User: My target is a eukaryotic Costars domain-containing protein: MDIDHEISLLVACLKRIAEPGPDGKLQTTFGKIFTDEILEQQLESLVGTMKAAKKRGIISFEGQMLLQGAHDHVVVTLLKDE

The starting antibody Fv is: VH: QVQLVQSGAEVKKPGSSVKVSCKASGYTLNNDVIHWVRQAPGQGLEWMGWIIPLYDLTQYNEKFKGRVTITADKSTSTAYMELSSLRSEDTAVYYCARETGRGIYWGQGTTVTVSS VL: DIQMTQSPSSLSASVGDRVTITCKASQNISSYYAWYQQKPGKAPKSLISSSGTLQSGVPSRFSGSGSGTDFTLTISSLQPEDFATYFCQQNYNDPWTFGQGTKVEIK

Folding the sequences together gives this model.
């Protein structure tokens, strides 16, 4: 699977489920991304794709670990549309 | 149910390299990030880096930059850590650890001894 | 790098005792911490993940609390199998860093 394609699927999910935050950029939470049924069927690795997108500056989120339950509230922001 | 099984203990000379394997058994490496952490005798744990096997994407602890290479073979569900230019202070137990969206799971460890 | 400082470095306790281990981060790490148990010759075992979440299969006598810089692992009633070394860890920033460990010995 192409990393660029996986990231594009994540970005499409964010455009579908996120809402503008205080700075006007789209925001949602890890819990909402994790439970999205469309994205679950599209991606091979959600956490891996999110860490890759963060490393590329496409999204931001606090911390270096994403665990269901513990980090459901963690805000995920779309930084650039690629 | 998924287990991480690491390669056996190694004895190496200074200046050589070691490559430790970490095989996930039972299931594929979906939603995984593989970390490498070492522990010198009588000391704490030291993070070396991670790989996302799906993308062959790595991040390293700057302390090991230039000496560590982390790779993965998705078809065999195996991750590898190679440490070059070995020194006596590299004597440690080397662990792999799986970060999933549901928890963190550790391999049994691989003892690497560096002695002349 | 974020330093993690554990206290105490060792302790002795009896079966049934309440045991408390503390960890202090050199900067605010929000709730991005973990606690591990390690027995001699064995790999670390994850006990507590961020925000005090118990790893599956960990007995409920273990609990984690704290946010910011000060974190606590509590064993409410010490059992013979809890004789081990315990490490805290931050996963707020790379590199991950660990406390130096707390050895729990049974009297």
């Amino acid at each position: 699977m192409d990393i660029d394609h996986e990231i594009s699927l994540l970005v499409a999910c964010l455009k579908r489920i996120a809402e503008p935050g205080p700075d006007g950029k789209l925001q949602t939470t890890f819990g909402k991304i994790f439970t999205d049924e469309i994205l679950e069927q599209q991606l091979e690795s959600l956490v891996g794709t999110m860490k890759a997108a963060k490393k590329r500056g496409i999204i931001s989120f606090e911390g270096q670990m994403l665990l269901q339950g513990a980090h459901d509230h963690v805000v995920v922001t779309l930084l650039k549309d690629e | 149910q998924v287990q991480l099984v690491q390669s056996g203990a190694e004895v190496k000379k200074p200046g050589s390299s070691v490559k430790v394997s970490c095989k996930a058994s039972g299931y594929t490496l979906n939603n995984d990030v593989i970390h490498w952490v070492r522990q010198a005798p009588g000391q704490g744990l030291e993070w070396m880096g991670w790989i996302i096997p799906l993308y062959d994407l790595t991040q390293y602890n700057e302390k090991f930059k230039g000496r560590v290479t982390i790779t993965a073979d998705k078809s065999t569900s195996t991750a590898y850590m190679e440490l070059s230019s070995l020194r006596s202070e590299d004597t440690a137990v080397y662990y792999c650890a799986r970060e999933t969206g549901r928890g963190i799971y550790w391999g049994q460890g691989t003892t690497v001894t560096v002695s002349s | 790098d974020i330093q993690m400082t554990q206290s105490p470095s060792s302790l002795s306790a009896s079966v049934g005792d309440r045991v408390t281990i503390t960890c202090k981060a050199s900067q605010n790490i929000s709730s991005y911490y973990a606690w591990y148990q390690q027995k001699p010759g064995k790999a670390p075992k994850s006990l507590i993940s961020s925000s005090g979440t118990l790893q599956s299969g960990v007995p409920s006598r273990f609990s984690g609390s704290g946010s910011g810089t000060d974190f606590t692992l509590t064993i409410s009633s010490l059992q013979p199998e809890d004789f081990a070394t315990y490490f805290c860890q931050q996963n707020y920033n790379d590199p991950w860093t660990f406390g130096q460990g707390t050895k729990v010995e049974i009297k």

How does it sit?

Expert: Every structure and binding effect here is a prediction from modeling, with nothing measured. Numbering is sequential along each chain, and residues without a VH or VL label belong to the target.

CDR-H2 lies against helical residues including Ile3, Gly48, Thr49 and Ala52, while VH Glu99 forms a salt bridge with Lys51. CDR-H3 and the VL loops hold the target loop from Glu62 to His71, where VH Ile104, VL Asn91 and VL Trp96 surround Met65.

User: Quick check on VH Ile52→Met: gain, loss or wash?

Expert: A predicted loss. In CDR-H2, methionine keeps isoleucine's contact with Gly48 and reaches Ala52, but VH Tyr55 stops packing against Thr49 and Ala52. The longer chain may displace its neighbor, so isoleucine stays.

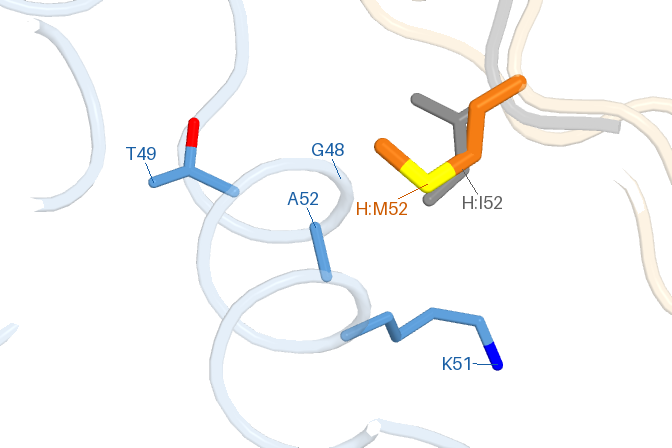
VH Ile52→Met near Gly48 and Ala52, with the old side chain gray, the new one orange and target residues blue. In every panel, a dashed line is a polar contact in that particular model; the discussion ignores those that don't recur across predictions.

User: Is VH Val33→Leu better, worse or the same?

Expert: About the same in predicted binding. This CDR-H1 position rests against Lys51, and leucine also reaches Val47. The extra bulk seems tolerated without being useful, and the starting design remains the current lead.

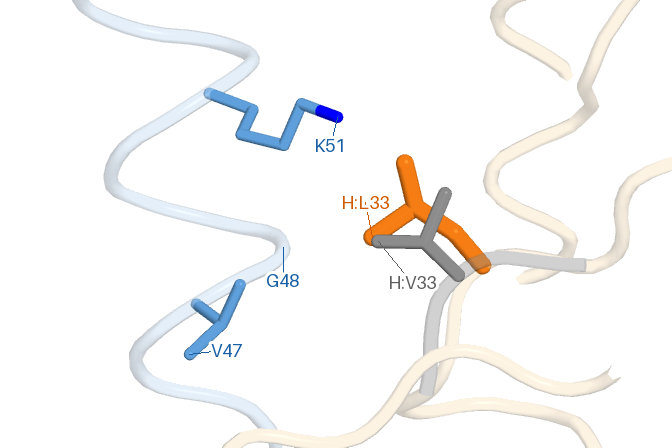
VH Val33→Leu beside Val47 and Lys51.

User: Your verdict on VH Val33→Gln: help, hindrance or neither?

Expert: A hindrance in the model. Glutamine still lies against Lys51 and adds a hydrogen bond to it, which perhaps cannot repay the cost of taking an amide out of water. Valine stays.

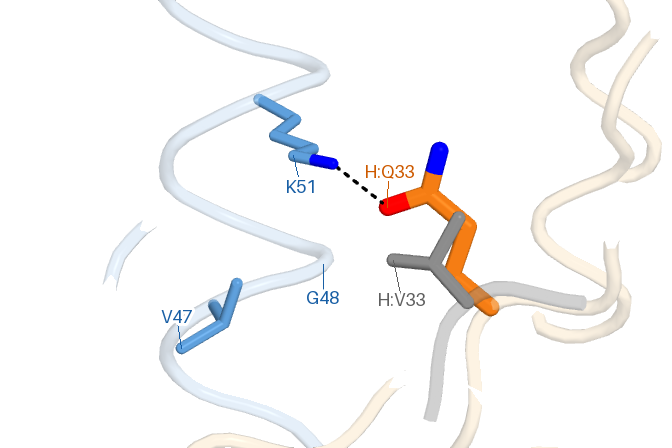
VH Val33→Gln beside Val47 and Lys51.

User: How does VH Arg102→Tyr compare in affinity?

Expert: It is predicted to outperform the current lead, and replaces it. In CDR-H3, arginine packs against Phe34 and hydrogen-bonds to Gln68. Tyrosine gives up that bond but packs against both, while VH Ile52 picks up Lys51. The broader packing may explain the gain in this setting.

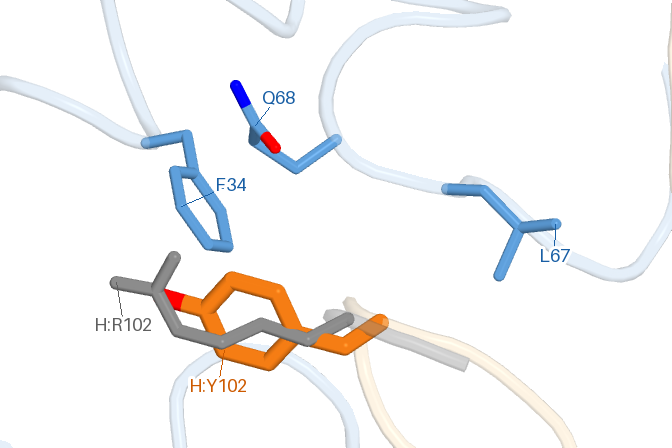
VH Arg102→Tyr with Phe34 and Gln68.

User: Gain, loss or wash for VH Ile104→Phe?

Expert: A computed gain, and it is carried forward. Both CDR-H3 side chains touch Met65, but a ring plausibly fits the methionine better. VH Glu99 now bonds to the Leu66 backbone, VL Tyr32 reaches Val74, and VL Thr53 meets Ala70. In exchange, VH Trp50 leaves Lys51 and VL Tyr92 loses its contacts with Gly63 and Gln64.

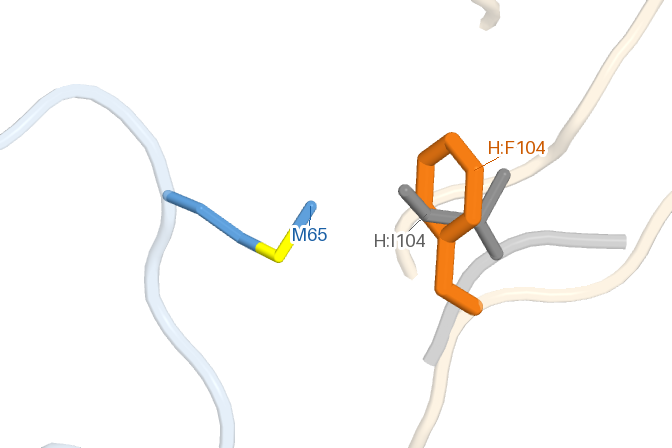
VH Ile104→Phe against Met65.

User: Is VL Tyr32→Arg better, worse or the same?

Expert: Predicted binding is far worse, so tyrosine stays. Its ring in CDR-L1 covers Glu62, Gly63, His71 and Val74. Arginine hydrogen-bonds to His71 and the backbones of Glu62 and Met65, but no longer packs against Glu62 or Val74. This patch seems to value a broad, flat surface over extra hydrogen bonds.

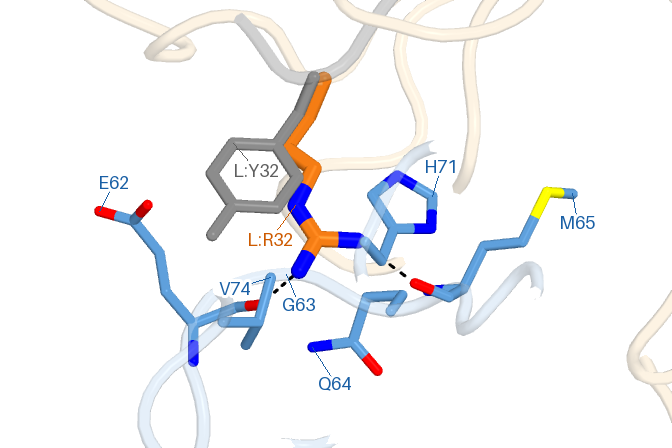
VL Tyr32→Arg among Glu62, Met65, His71 and Val74.

User: Does VH Tyr55→His/VH Tyr102→Ile/VL Ser31→His help or hinder?

Expert: Neither, by prediction, so the current lead stands. VH His55 keeps Ile3, Ala52 and the hydrogen bond to Thr49, but loses Met1 and Glu6. VH Ile102 still touches Phe34, and neither residue at VL 31 holds a steady contact. The substitutions look tolerable together, though opposing effects could cancel.

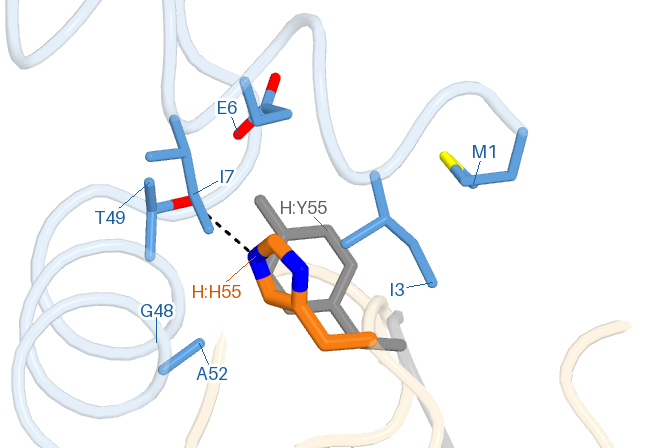
VH Tyr55→His near Ile3, Glu6, Thr49 and Ala52.

User: How does VL Ser30→Arg compare with the current lead?

Expert: It matches it closely in modeled affinity and is not kept. The CDR-L1 serine has no lasting contact, whereas arginine forms a salt bridge with Glu62. If that pair stays exposed, competition from water could leave it worth little.

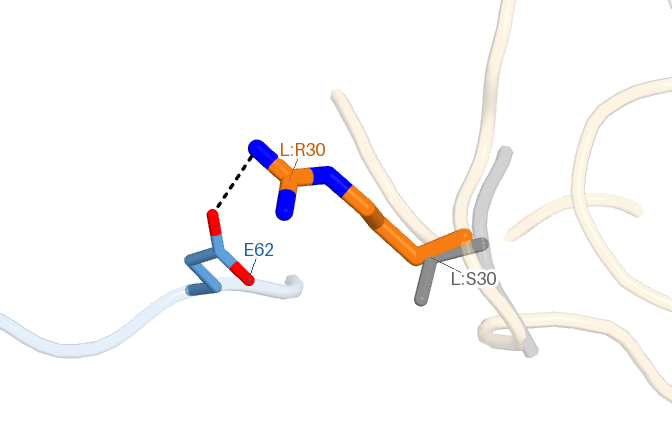
VL Ser30→Arg beside Glu62.

User: Quick check on VH Ile52→Met/VH Leu54→Tyr/VL Tyr92→Arg: gain, loss or wash?

Expert: A large predicted loss, and none is kept. VH Met52 still meets Gly48, but VH Tyr54 loses leucine's contacts with Met1 and Glu44. In CDR-L3, VL Arg92 trades packing and a hydrogen bond at Glu62 for a salt bridge. VH Tyr55 leaves Thr49 and Ala52, echoing the single methionine variant, though the blame cannot be apportioned.

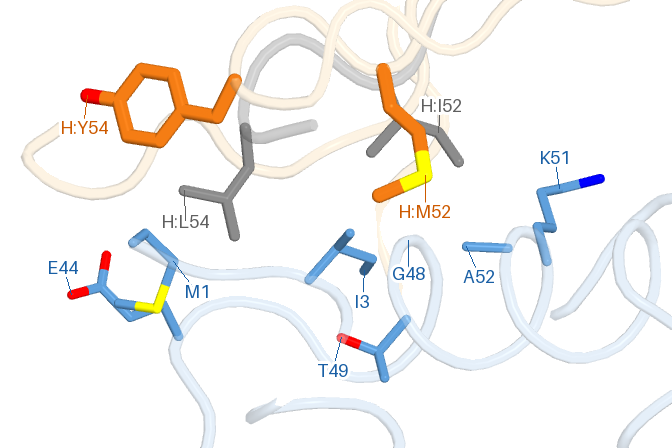
VH Ile52→Met/VH Leu54→Tyr near Met1, Glu44, Gly48 and Ala52.

User: Is VH Asn30→Thr better, worse or the same?

Expert: Much the same in the model, so the current lead is unchanged. The CDR-H1 asparagine hydrogen-bonds to Glu44 and packs against it, while threonine only grazes it. That contact appears dispensable.

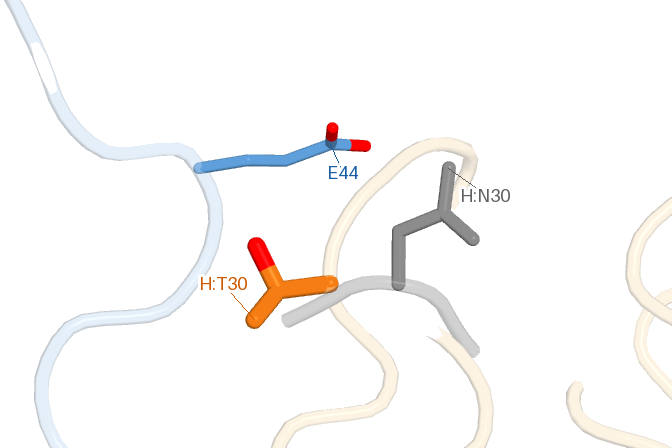
VH Asn30→Thr near Glu44, with the old binder laid onto the new pose.

User: Your verdict on VH Phe104→Met?

Expert: A major hindrance to predicted binding. Methionine still touches Met65, but the contacts with Leu66, Val74 and Ala70 that arrived with phenylalanine all vanish. This suggests the rigid ring helps seat the whole target loop, and it stays.

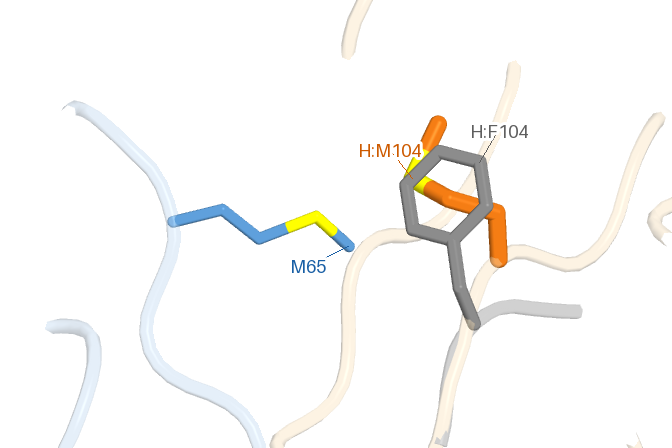
VH Phe104→Met against Met65.

User: How does VH Tyr55→Asn compare?

Expert: Its computed affinity falls short of the current lead, so tyrosine stays. The ring spans Met1, Ile3, Glu6, Thr49 and Ala52, with a hydrogen bond to Thr49, while asparagine retains only Ile3. Since histidine keeps more of these contacts, a ring is probably needed to bridge the patch.

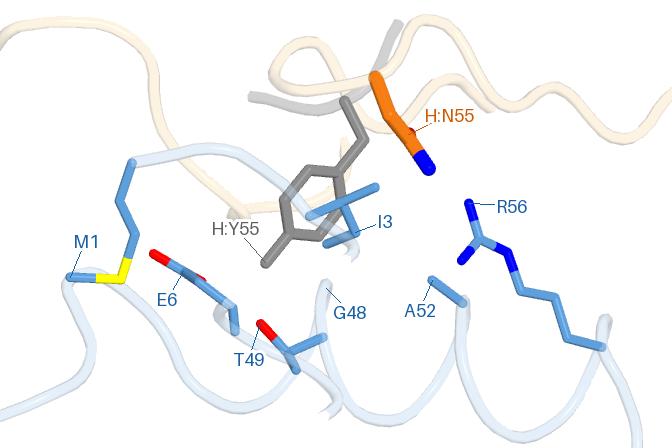
VH Tyr55→Asn near Ile3, Glu6, Thr49 and Ala52.

User: Gain, loss or wash for VL Ser49→Ala?

Expert: A predicted wash, and it is not adopted. Either way, this framework position merely brushes Leu67 and Ala70, so the hydroxyl seems to contribute little.

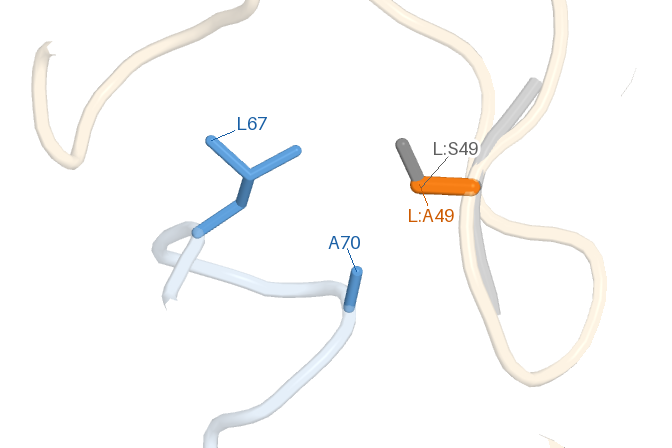
VL Ser49→Ala near Leu67 and Ala70.

User: Is VL Ser50→His better, worse or the same?

Expert: Worse in predicted binding, so serine stays. In CDR-L2, it hydrogen-bonds to His71. Histidine packs against Ala70 and His71 instead, and VL Tyr32 loses its own hold on His71. The larger side chain may crowd that spot.

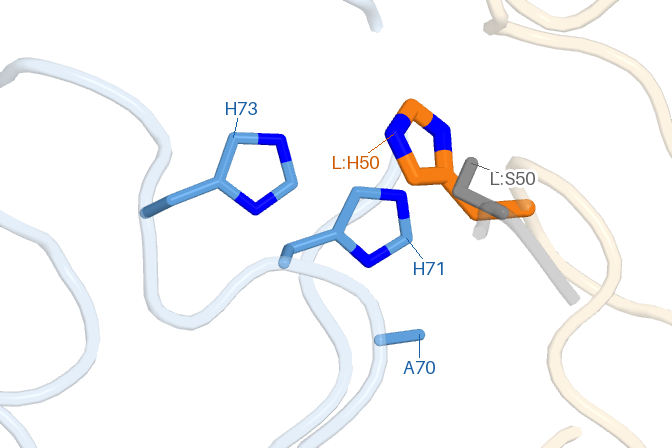
VL Ser50→His beside Ala70 and His71.

User: Is VH Asn30→Thr/VH Tyr102→Arg/VL Tyr32→Trp a help, a hindrance or neither?

Expert: A help in the model, making it the current lead. VH Thr30 hydrogen-bonds to Glu44, and VH Arg102 restores the bond to Gln68 while keeping Phe34. VL Trp32 covers the same residues as tyrosine, without its hydrogen bond to Glu62. Elsewhere, VH Tyr55 gains a bond to Glu6, and VL Trp96 one to the Gln64 backbone.

Tryptophan's wider ring is a tempting explanation, since threonine alone is neutral and arginine trails tyrosine in the earlier comparison. But no variant isolates it, so the credit belongs to the combination.

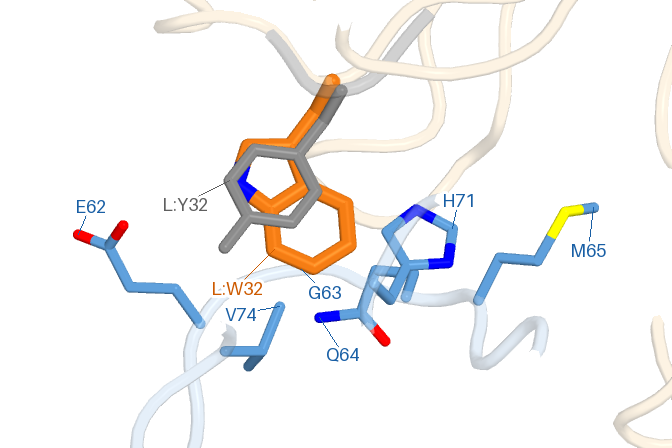
VL Tyr32→Trp with Glu62, Gly63, His71 and Val74.

User: Which design is best overall?

Expert: That last variant: VH: QVQLVQSGAEVKKPGSSVKVSCKASGYTLTNDVIHWVRQAPGQGLEWMGWIIPLYDLTQYNEKFKGRVTITADKSTSTAYMELSSLRSEDTAVYYCARETGRGFYWGQGTTVTVSS VL: DIQMTQSPSSLSASVGDRVTITCKASQNISSWYAWYQQKPGKAPKSLISSSGTLQSGVPSRFSGSGSGTDFTLTISSLQPEDFATYFCQQNYNDPWTFGQGTKVEIK

It differs from the start by VH Asn30→Thr/VH Ile104→Phe/VL Tyr32→Trp, with VH 102 back at arginine. Its predicted binding is far better than the starting design's, and the modeled interface is confident.

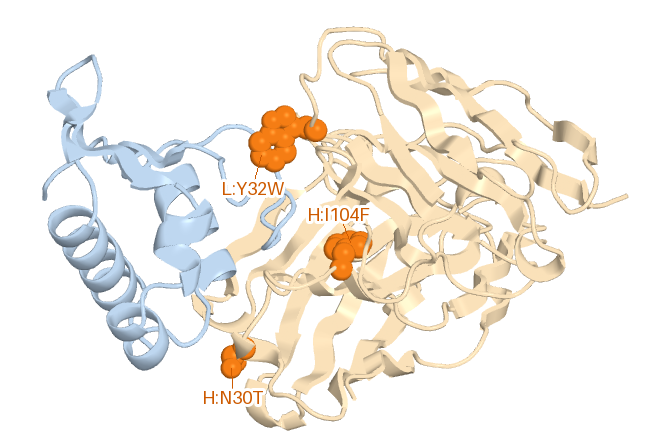
The final complex, with the target pale blue, the binder pale orange and side chains that differ from the start as orange spheres.

User: What does this target want from a binder?

Expert: The predictions favor aromatic rings at three places: phenylalanine at VH 104 against Met65, tryptophan or tyrosine at VL 32 across Glu62, Gly63, His71 and Val74, and tyrosine at VH 55 over Ile3, Thr49 and Ala52, where histidine may also serve.

Around these, they favor isoleucine at VH 52, valine or leucine at VH 33, and a small serine at VL 50 to bond with His71. VH 102 accepts several side chains that reach Phe34, with the choice apparently depending on context. The salt bridge from VH Glu99 to Lys51 persists, though no variant tests it.

They argue against swapping those rings for flexible or small polar side chains, putting glutamine at VH 33, or placing methionine at VH 52 or histidine at VL 50. New salt bridges to Glu62 bring no predicted gain, and extra polar contacts seem a poor trade for close packing.